Target, the bacterial Co2+/Mg2+ efflux protein ApaG: MNNVEIISNIIYLENQSDPSLPLHMFSYNIEIENKLDDSIQLLNRHWEITDGNGVMNIVNGKGVVGLQPIIEQNEKFSYSSFCPIPTEFGIMNGWYEMKTSSGMSFKANIPTINLFTPTSKKN

Starting binder, a nanobody (VHH): DVQLVESGGGLVQAGGSLGLSCAASGTIRSSGIAGWYRQAPGKQREMVATSIGGTDTNYADSAKGRFTISRDNAKNTVYLQMNSLKPEDTAVYYCNYEVFLGLYYYDYYWGQGTQVTVSS

Modelled complex:
């Protein structure tokens, strides 16, 4: 049972994309809700970004958007960032590395984010 | 490097309006994400609105229909127009700029914040 709820929304950024390069830019918004009985701190992010050619890029980074937020019980944290891929479709998998105020470390899995350009969605 | 300075904060009555500005000391690329976040007393910083490339926007549910983000790239300035303000909008408002450097490398810039207080 997952007591850290993660919801994502994805938007294709046509004006920031150039298919002739190629470059397809997506914006994602993440909302994290802490339903644990303890406060948690987001320490690190891990992303596995697979494009339509099967090429995977791994991103490991400290925090999100330059922050390591502490999320109290029943509170939410949200942020936006962006993800480029060279193909018309791809996927993002990942997790956040979290620590409770009591000192327990765990991974909060992020539901798979599907990256589709408007053209690829019509298939 | 880019330095961000917020202005326009202050005290306003519930139902009122307030406009925030964020001036950048360097060139803000149109491909970056400019955003406004806020931090209420005892709360974590939360996203309010983002502007990507000056044409694409995203809003937190609490801001939709009341707040408008805009950019003037010629003036290196990002704005947040806040209408129908509520006491729960009381927070320090921070502007943020996120720049893609290539191959999943990013720079993040934050301002020092401007206080908004909404009285009932």

The site lay mostly on target strands, around S80, S81, F82 and P84, and extended to a loop bearing V65, G66 and L67. The nanobody approached it with its CDR loops and part of its framework. Numbering is sequential along each chain, not by an antibody scheme. Every structure and binding outcome here was computed, and none was measured.

## Trial 1

With N58->A applied to the starting binder, predicted binding stayed about flat. This CDR2 asparagine had hydrogen-bonded to target S80, whereas alanine made no lasting contact, so the bond appeared dispensable. The starting design remained the current lead.

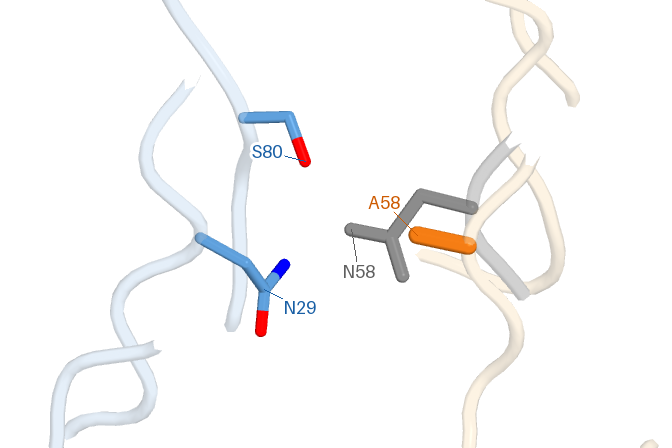
N58->A near target N29 and S80, with the old side chain gray, the new one orange and target residues blue. Throughout, dashed lines are the polar contacts of just the one model drawn; the text follows the consensus of the predictions, so the two can differ.

## Trial 2

Applied to the current lead, E98->A disfavored binding in the prediction. The CDR3 glutamate had hydrogen-bonded to target S81 and rested against S81 and F82. Alanine only grazed F82, presumably too short to replace either interaction.

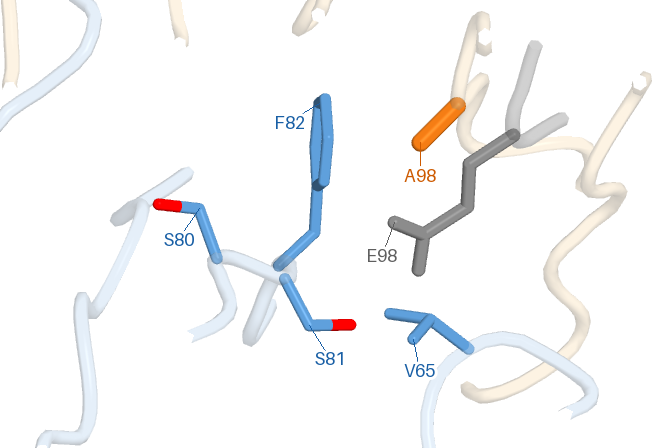
E98->A with target V65, S80, S81 and F82.

## Trial 3

The T55->K change left predicted affinity essentially intact and was not adopted. Both threonine and lysine only brushed target N15, suggesting that this CDR2 position was peripheral enough to tolerate a long, charged side chain.

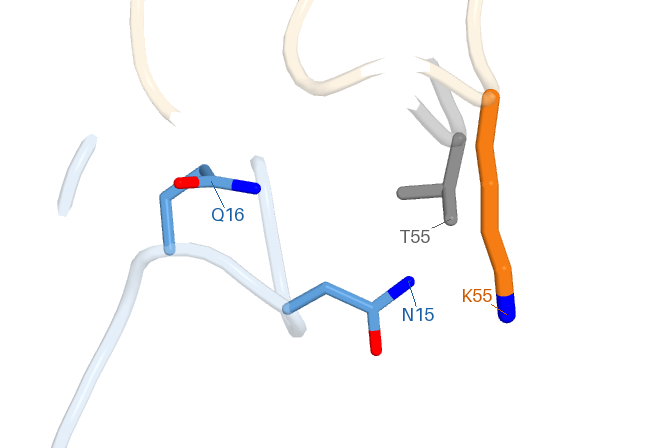
T55->K near target N15 and Q16.

## Trial 4

T50->V shifted modelled binding favorably and became the current lead. Valine replaced this CDR2 residue's hydroxyl with a methyl, and contact with target S80 stayed marginal. In the framework, however, binder Y37 now packed against target F77, and binder M47 against target S78. The benefit may have come indirectly, through better seating of that face.

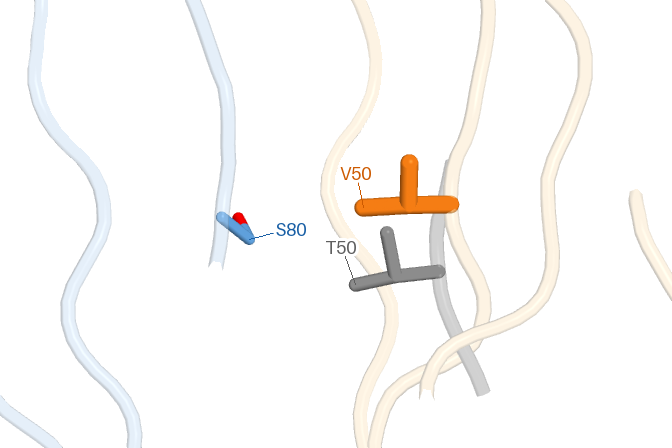
T50->V beside target S80.

## Trial 5

With G53->R, predicted affinity fell far below the current lead's. The CDR2 glycine's backbone hydrogen bond to target Q16 gave way to arginine packing on that residue. Binder I33, Y37 and M47 lost their packing on target S80, F77 and S78, respectively, suggesting that the added bulk displaced the binder.

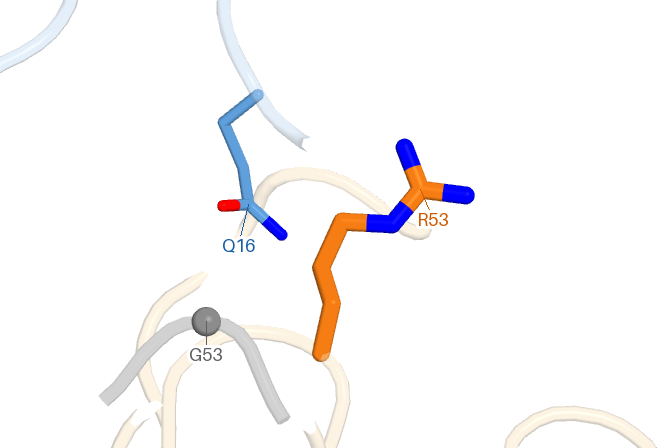
G53->R beside target Q16.

## Trial 6

For G53->L/E98->A, the prediction was a steep decline. Leucine, like arginine, lay against target Q16 without glycine's backbone bond, while alanine again gave up the bond to target S81. E98->A had been unfavorable alone, so leucine's share could not be separated, though the result fitted a preference for glycine at binder position 53.

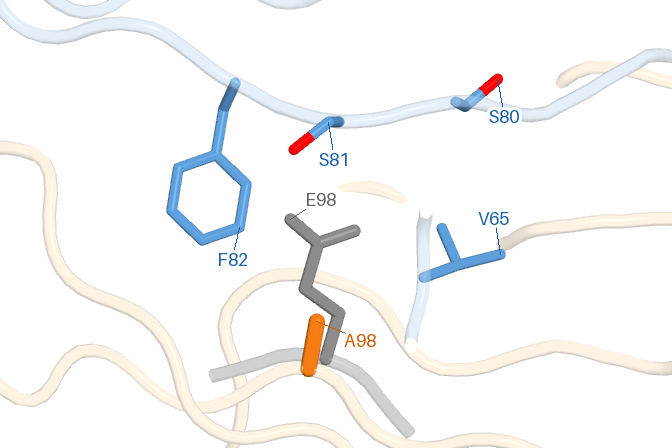
E98->A, from this pair of changes, with target V65, S80, S81 and F82.

## Trial 7

When L103->Y/Y108->D was applied, predicted binding went down. Neither residue at CDR3 position 103 held a stable contact. Aspartate at 108 still touched target V65 and G66, but a small, charged group probably covered this nonpolar patch less well than a ring. Binder I33 and Y37 also lost packing, and neither change could be singled out.

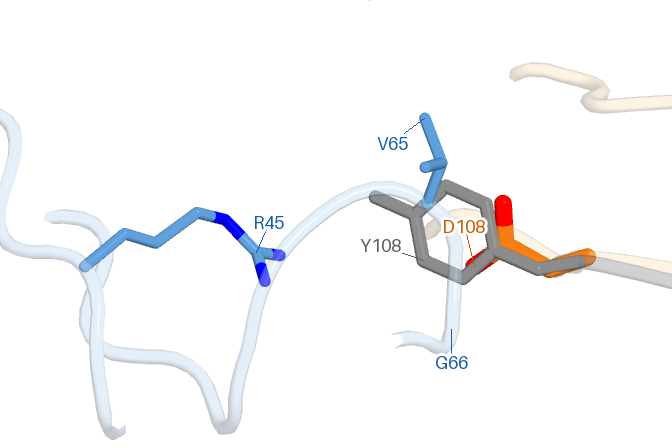
Y108->D, from this pair of changes, with target R45, V65 and G66.

## Trial 8

Applied to the current lead, D56->R/Y106->L strongly disfavored modelled binding. In CDR2, arginine packed on target I11, which aspartate had only skimmed. In CDR3, leucine stayed against target F82 but lost tyrosine's hydrogen bond to that residue's backbone. The missing bond was a plausible cost, although arginine may have contributed.

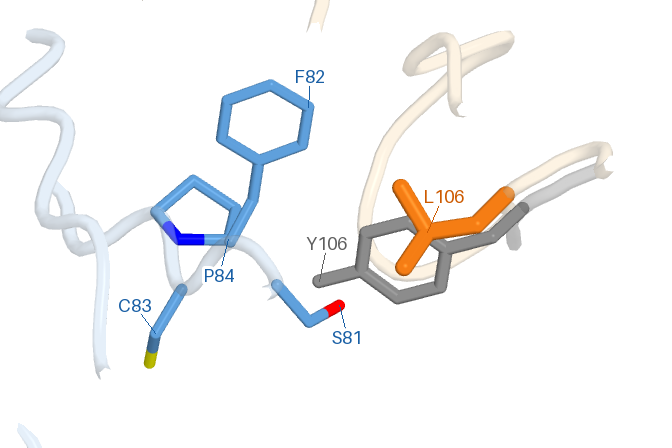
Y106->L, from this pair of changes, with target S81, F82, C83 and P84.

## Trial 9

The G32->F/E98->M pair severely compromised predicted affinity. Where CDR1 glycine had hardly reached target F82, phenylalanine packed on target Q16, M25 and F82. Methionine preserved glutamate's packing on target S81 and F82 but lacked its hydrogen bond. The extra nonpolar contact evidently did not compensate, and the ring may itself have crowded the site.

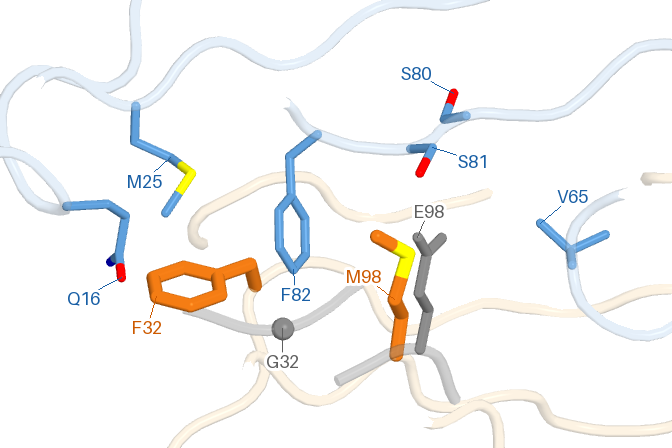
G32->F/E98->M with target Q16, M25, V65, S80, S81 and F82.

## Trial 10

Y106->K shifted computed binding unfavorably. Lysine kept both the packing on target F82 and the bond to its backbone, and added a bond to target S81. However, binder Y104 lost packing on target P84, and binder Y37 on target F77. Hydrogen bonding alone apparently could not stand in for the aromatic ring.

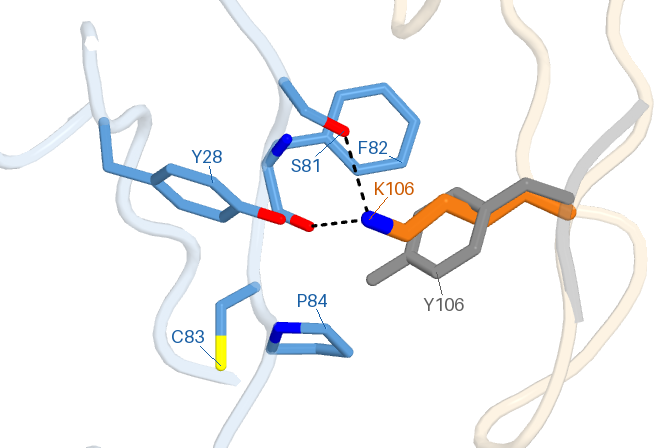
Y106->K with target Y28, S81, F82, C83 and P84.

## Trial 11

With Y106->N, predicted affinity was lower than the current lead's. The short amide scarcely reached target S81 and F82, forfeiting tyrosine's packing and backbone bond. Nearby, binder Y104 traded its bond to the target P84 backbone for one to target N57. Together, the replacements suggested that tyrosine's combination of ring and hydroxyl suited position 106.

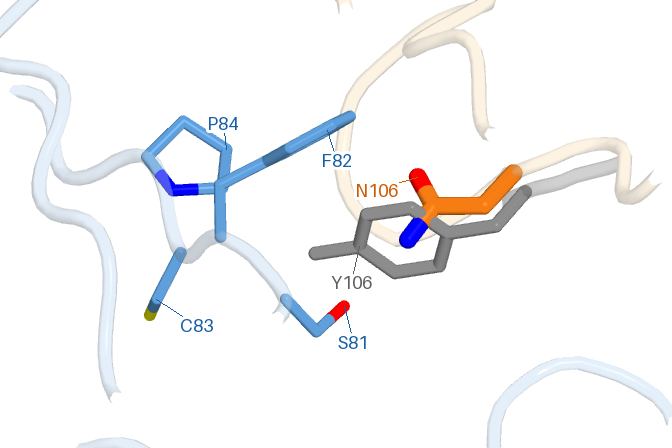
Y106->N with target S81, F82, C83 and P84.

## Trial 12

For E98->Q, the prediction was a decline. Glutamine kept the bond to target S81 and added one to the target S80 backbone, but packed on target V65 in place of S81 and F82. Binder I33 and Y37 also lost packing. The amide, which donates hydrogen bonds as well as accepting them, seemed to settle differently from the carboxylate.

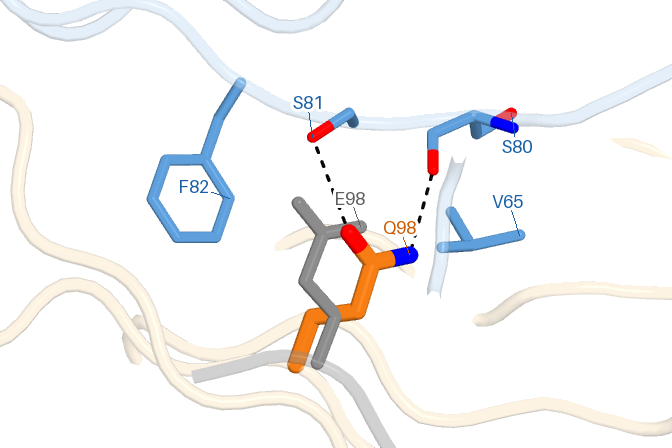
E98->Q with target V65, S80, S81 and F82.

## Trial 13

When G32->N/I52->V was applied, predicted binding went up, and this design became the current lead. Asparagine in CDR1 only lightly touched target Q16 and F82. In CDR2, isoleucine's packing on target L13 gave way to valine packing on target S27 and bonding through its backbone to target Q16. Binder D56 gained packing on target I11, and binder N58 switched its bond from target N29 to S80. CDR2 may have fitted more closely, but neither change was tested alone.

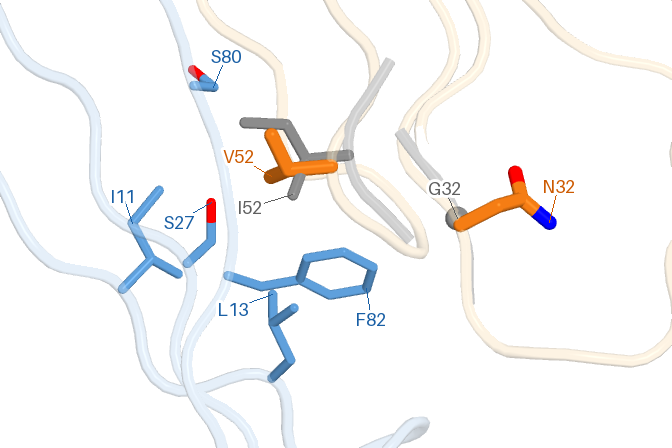
G32->N/I52->V with target I11, L13, S27, S80 and F82.

## Trial 14

Applied to the current lead, L103->Y disfavored predicted binding. Leucine had only grazed target P84, while tyrosine packed on target L23, P84, I85 and P86 and hydrogen-bonded to the target P22 backbone. These richer contacts did not explain the decline.

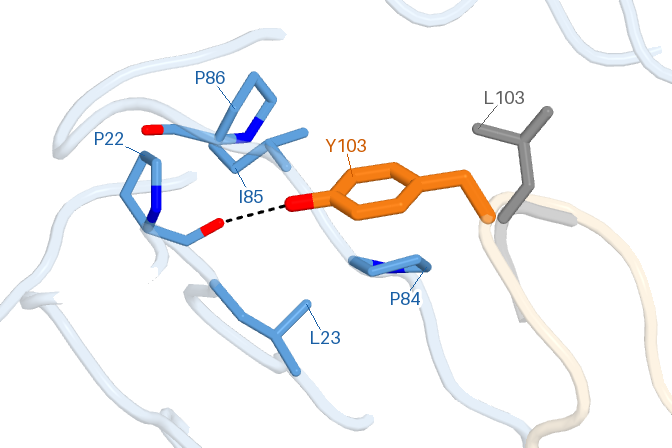
L103->Y with target P22, L23, P84, I85 and P86.

## Trial 15

The F100->Y/Y108->R pair compromised modelled affinity. At CDR3 position 100, tyrosine kept phenylalanine's packing on target M25, F82 and P84. Arginine at 108 lost contact with target G66 and brought positive charge close to target R45, and the salt bridge between binder K43 and target E75 disappeared. Repulsion was a likely contributor, though a hydroxyl in the nonpolar patch could also have been costly.

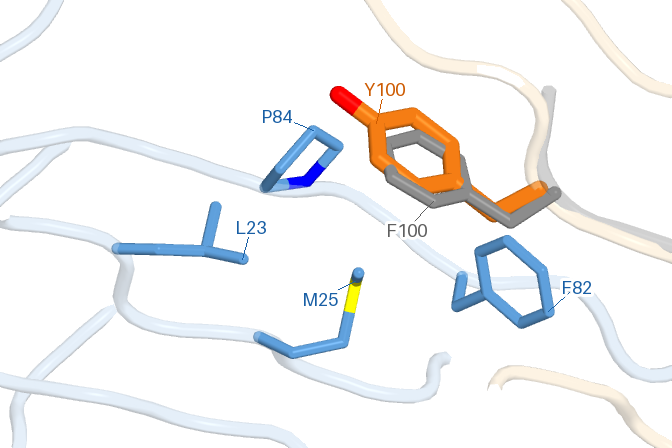
F100->Y, from this pair of changes, with target L23, M25, F82 and P84.

## Trial 16

E98->Q, this time placed in the lead from trial 13, shifted predicted binding unfavorably. Glutamine again bonded to target S81 and the S80 backbone but lost packing on target F82. Binder Y104 also lost its hold on target P84. The preference for glutamate thus held in both backgrounds, perhaps because it kept CDR3 in position.

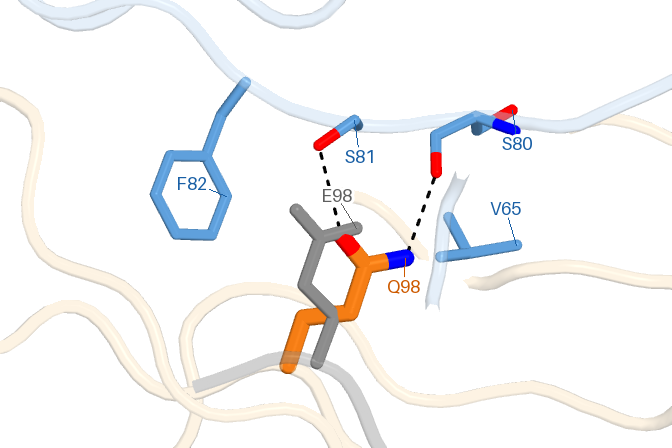
E98->Q with target V65, S80, S81 and F82.

## Trial 17

With S31->N, predicted affinity stayed near that of the current lead, which was retained. Serine and asparagine each hydrogen-bonded to target Q16, so either small polar residue seemed adequate in this part of CDR1. A new bond from binder Y108 to target R45 brought no evident benefit.

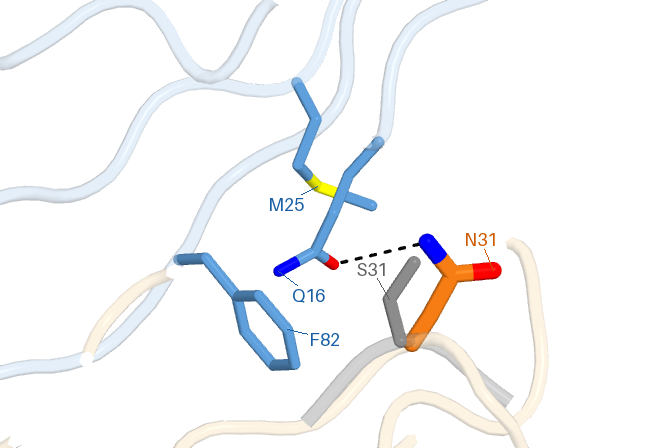
S31->N with target Q16, M25 and F82.

## Trial 18

For D56->Y/Y108->D, the prediction was a large decline. Tyrosine at 56 packed on target I11, as aspartate had. Aspartate at 108 stayed against target V65 and G66 and added a bond to the G66 backbone. Elsewhere, the binder lost K43's salt bridge to target E75, Q44's packing on target I70 and V52's bond to target Q16. Either change could have unsettled these contacts.

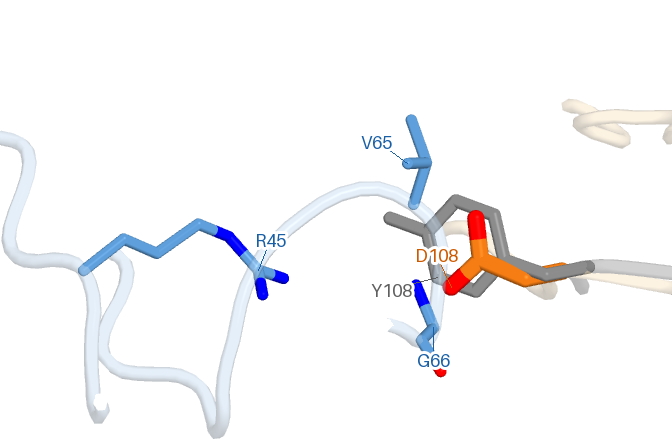
Y108->D, from this pair of changes, with target R45, V65 and G66.

## The resulting design

The best design came from trial 13 and carried G32->N/T50->V/I52->V. It was predicted to bind far better than the start, with a confidently modelled interface.

Final sequence: DVQLVESGGGLVQAGGSLGLSCAASGTIRSSNIAGWYRQAPGKQREMVAVSVGGTDTNYADSAKGRFTISRDNAKNTVYLQMNSLKPEDTAVYYCNYEVFLGLYYYDYYWGQGTQVTVSS

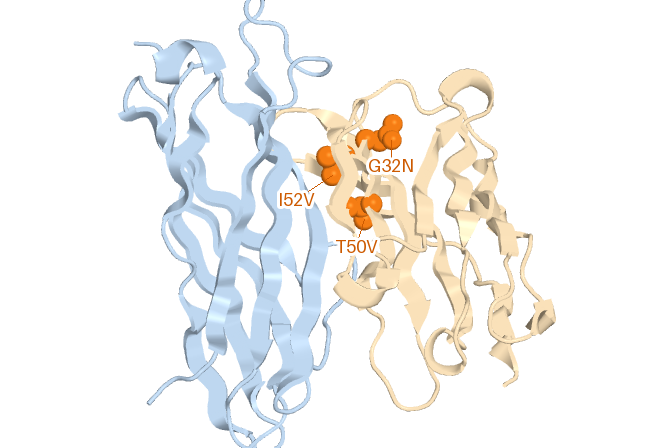
The whole final complex, with the target pale blue, the binder pale orange and side chains that differ from the start as orange spheres.

## What this target wanted

The predictions favored a CDR3 gripping the target's S81 to P84 stretch, with glutamate at binder position 98 and tyrosine at 106. Every design replacing either fared worse. Binder F100 and Y104 added aromatic packing around target P84, while Y108 and W110 covered the target loop from V65 to L67, though none of these was changed alone. In the framework, binder Y37 and M47 rested on target F77 and S78, and binder K43 paired with target E75.

In CDR2, the predictions favored compact residues: valine at 50, glycine at 53, and valine at 52 together with asparagine at CDR1 position 32. Binder positions 31, 55 and 58 tolerated the substitutions tried. The predictions argued against bulk at 53 and tyrosine at 103. Phenylalanine at 32, large residues at 56 and either charge at 108 also looked unfavorable, but only in paired changes. Added contacts were no guarantee of better predicted binding, and often came at the expense of existing ones.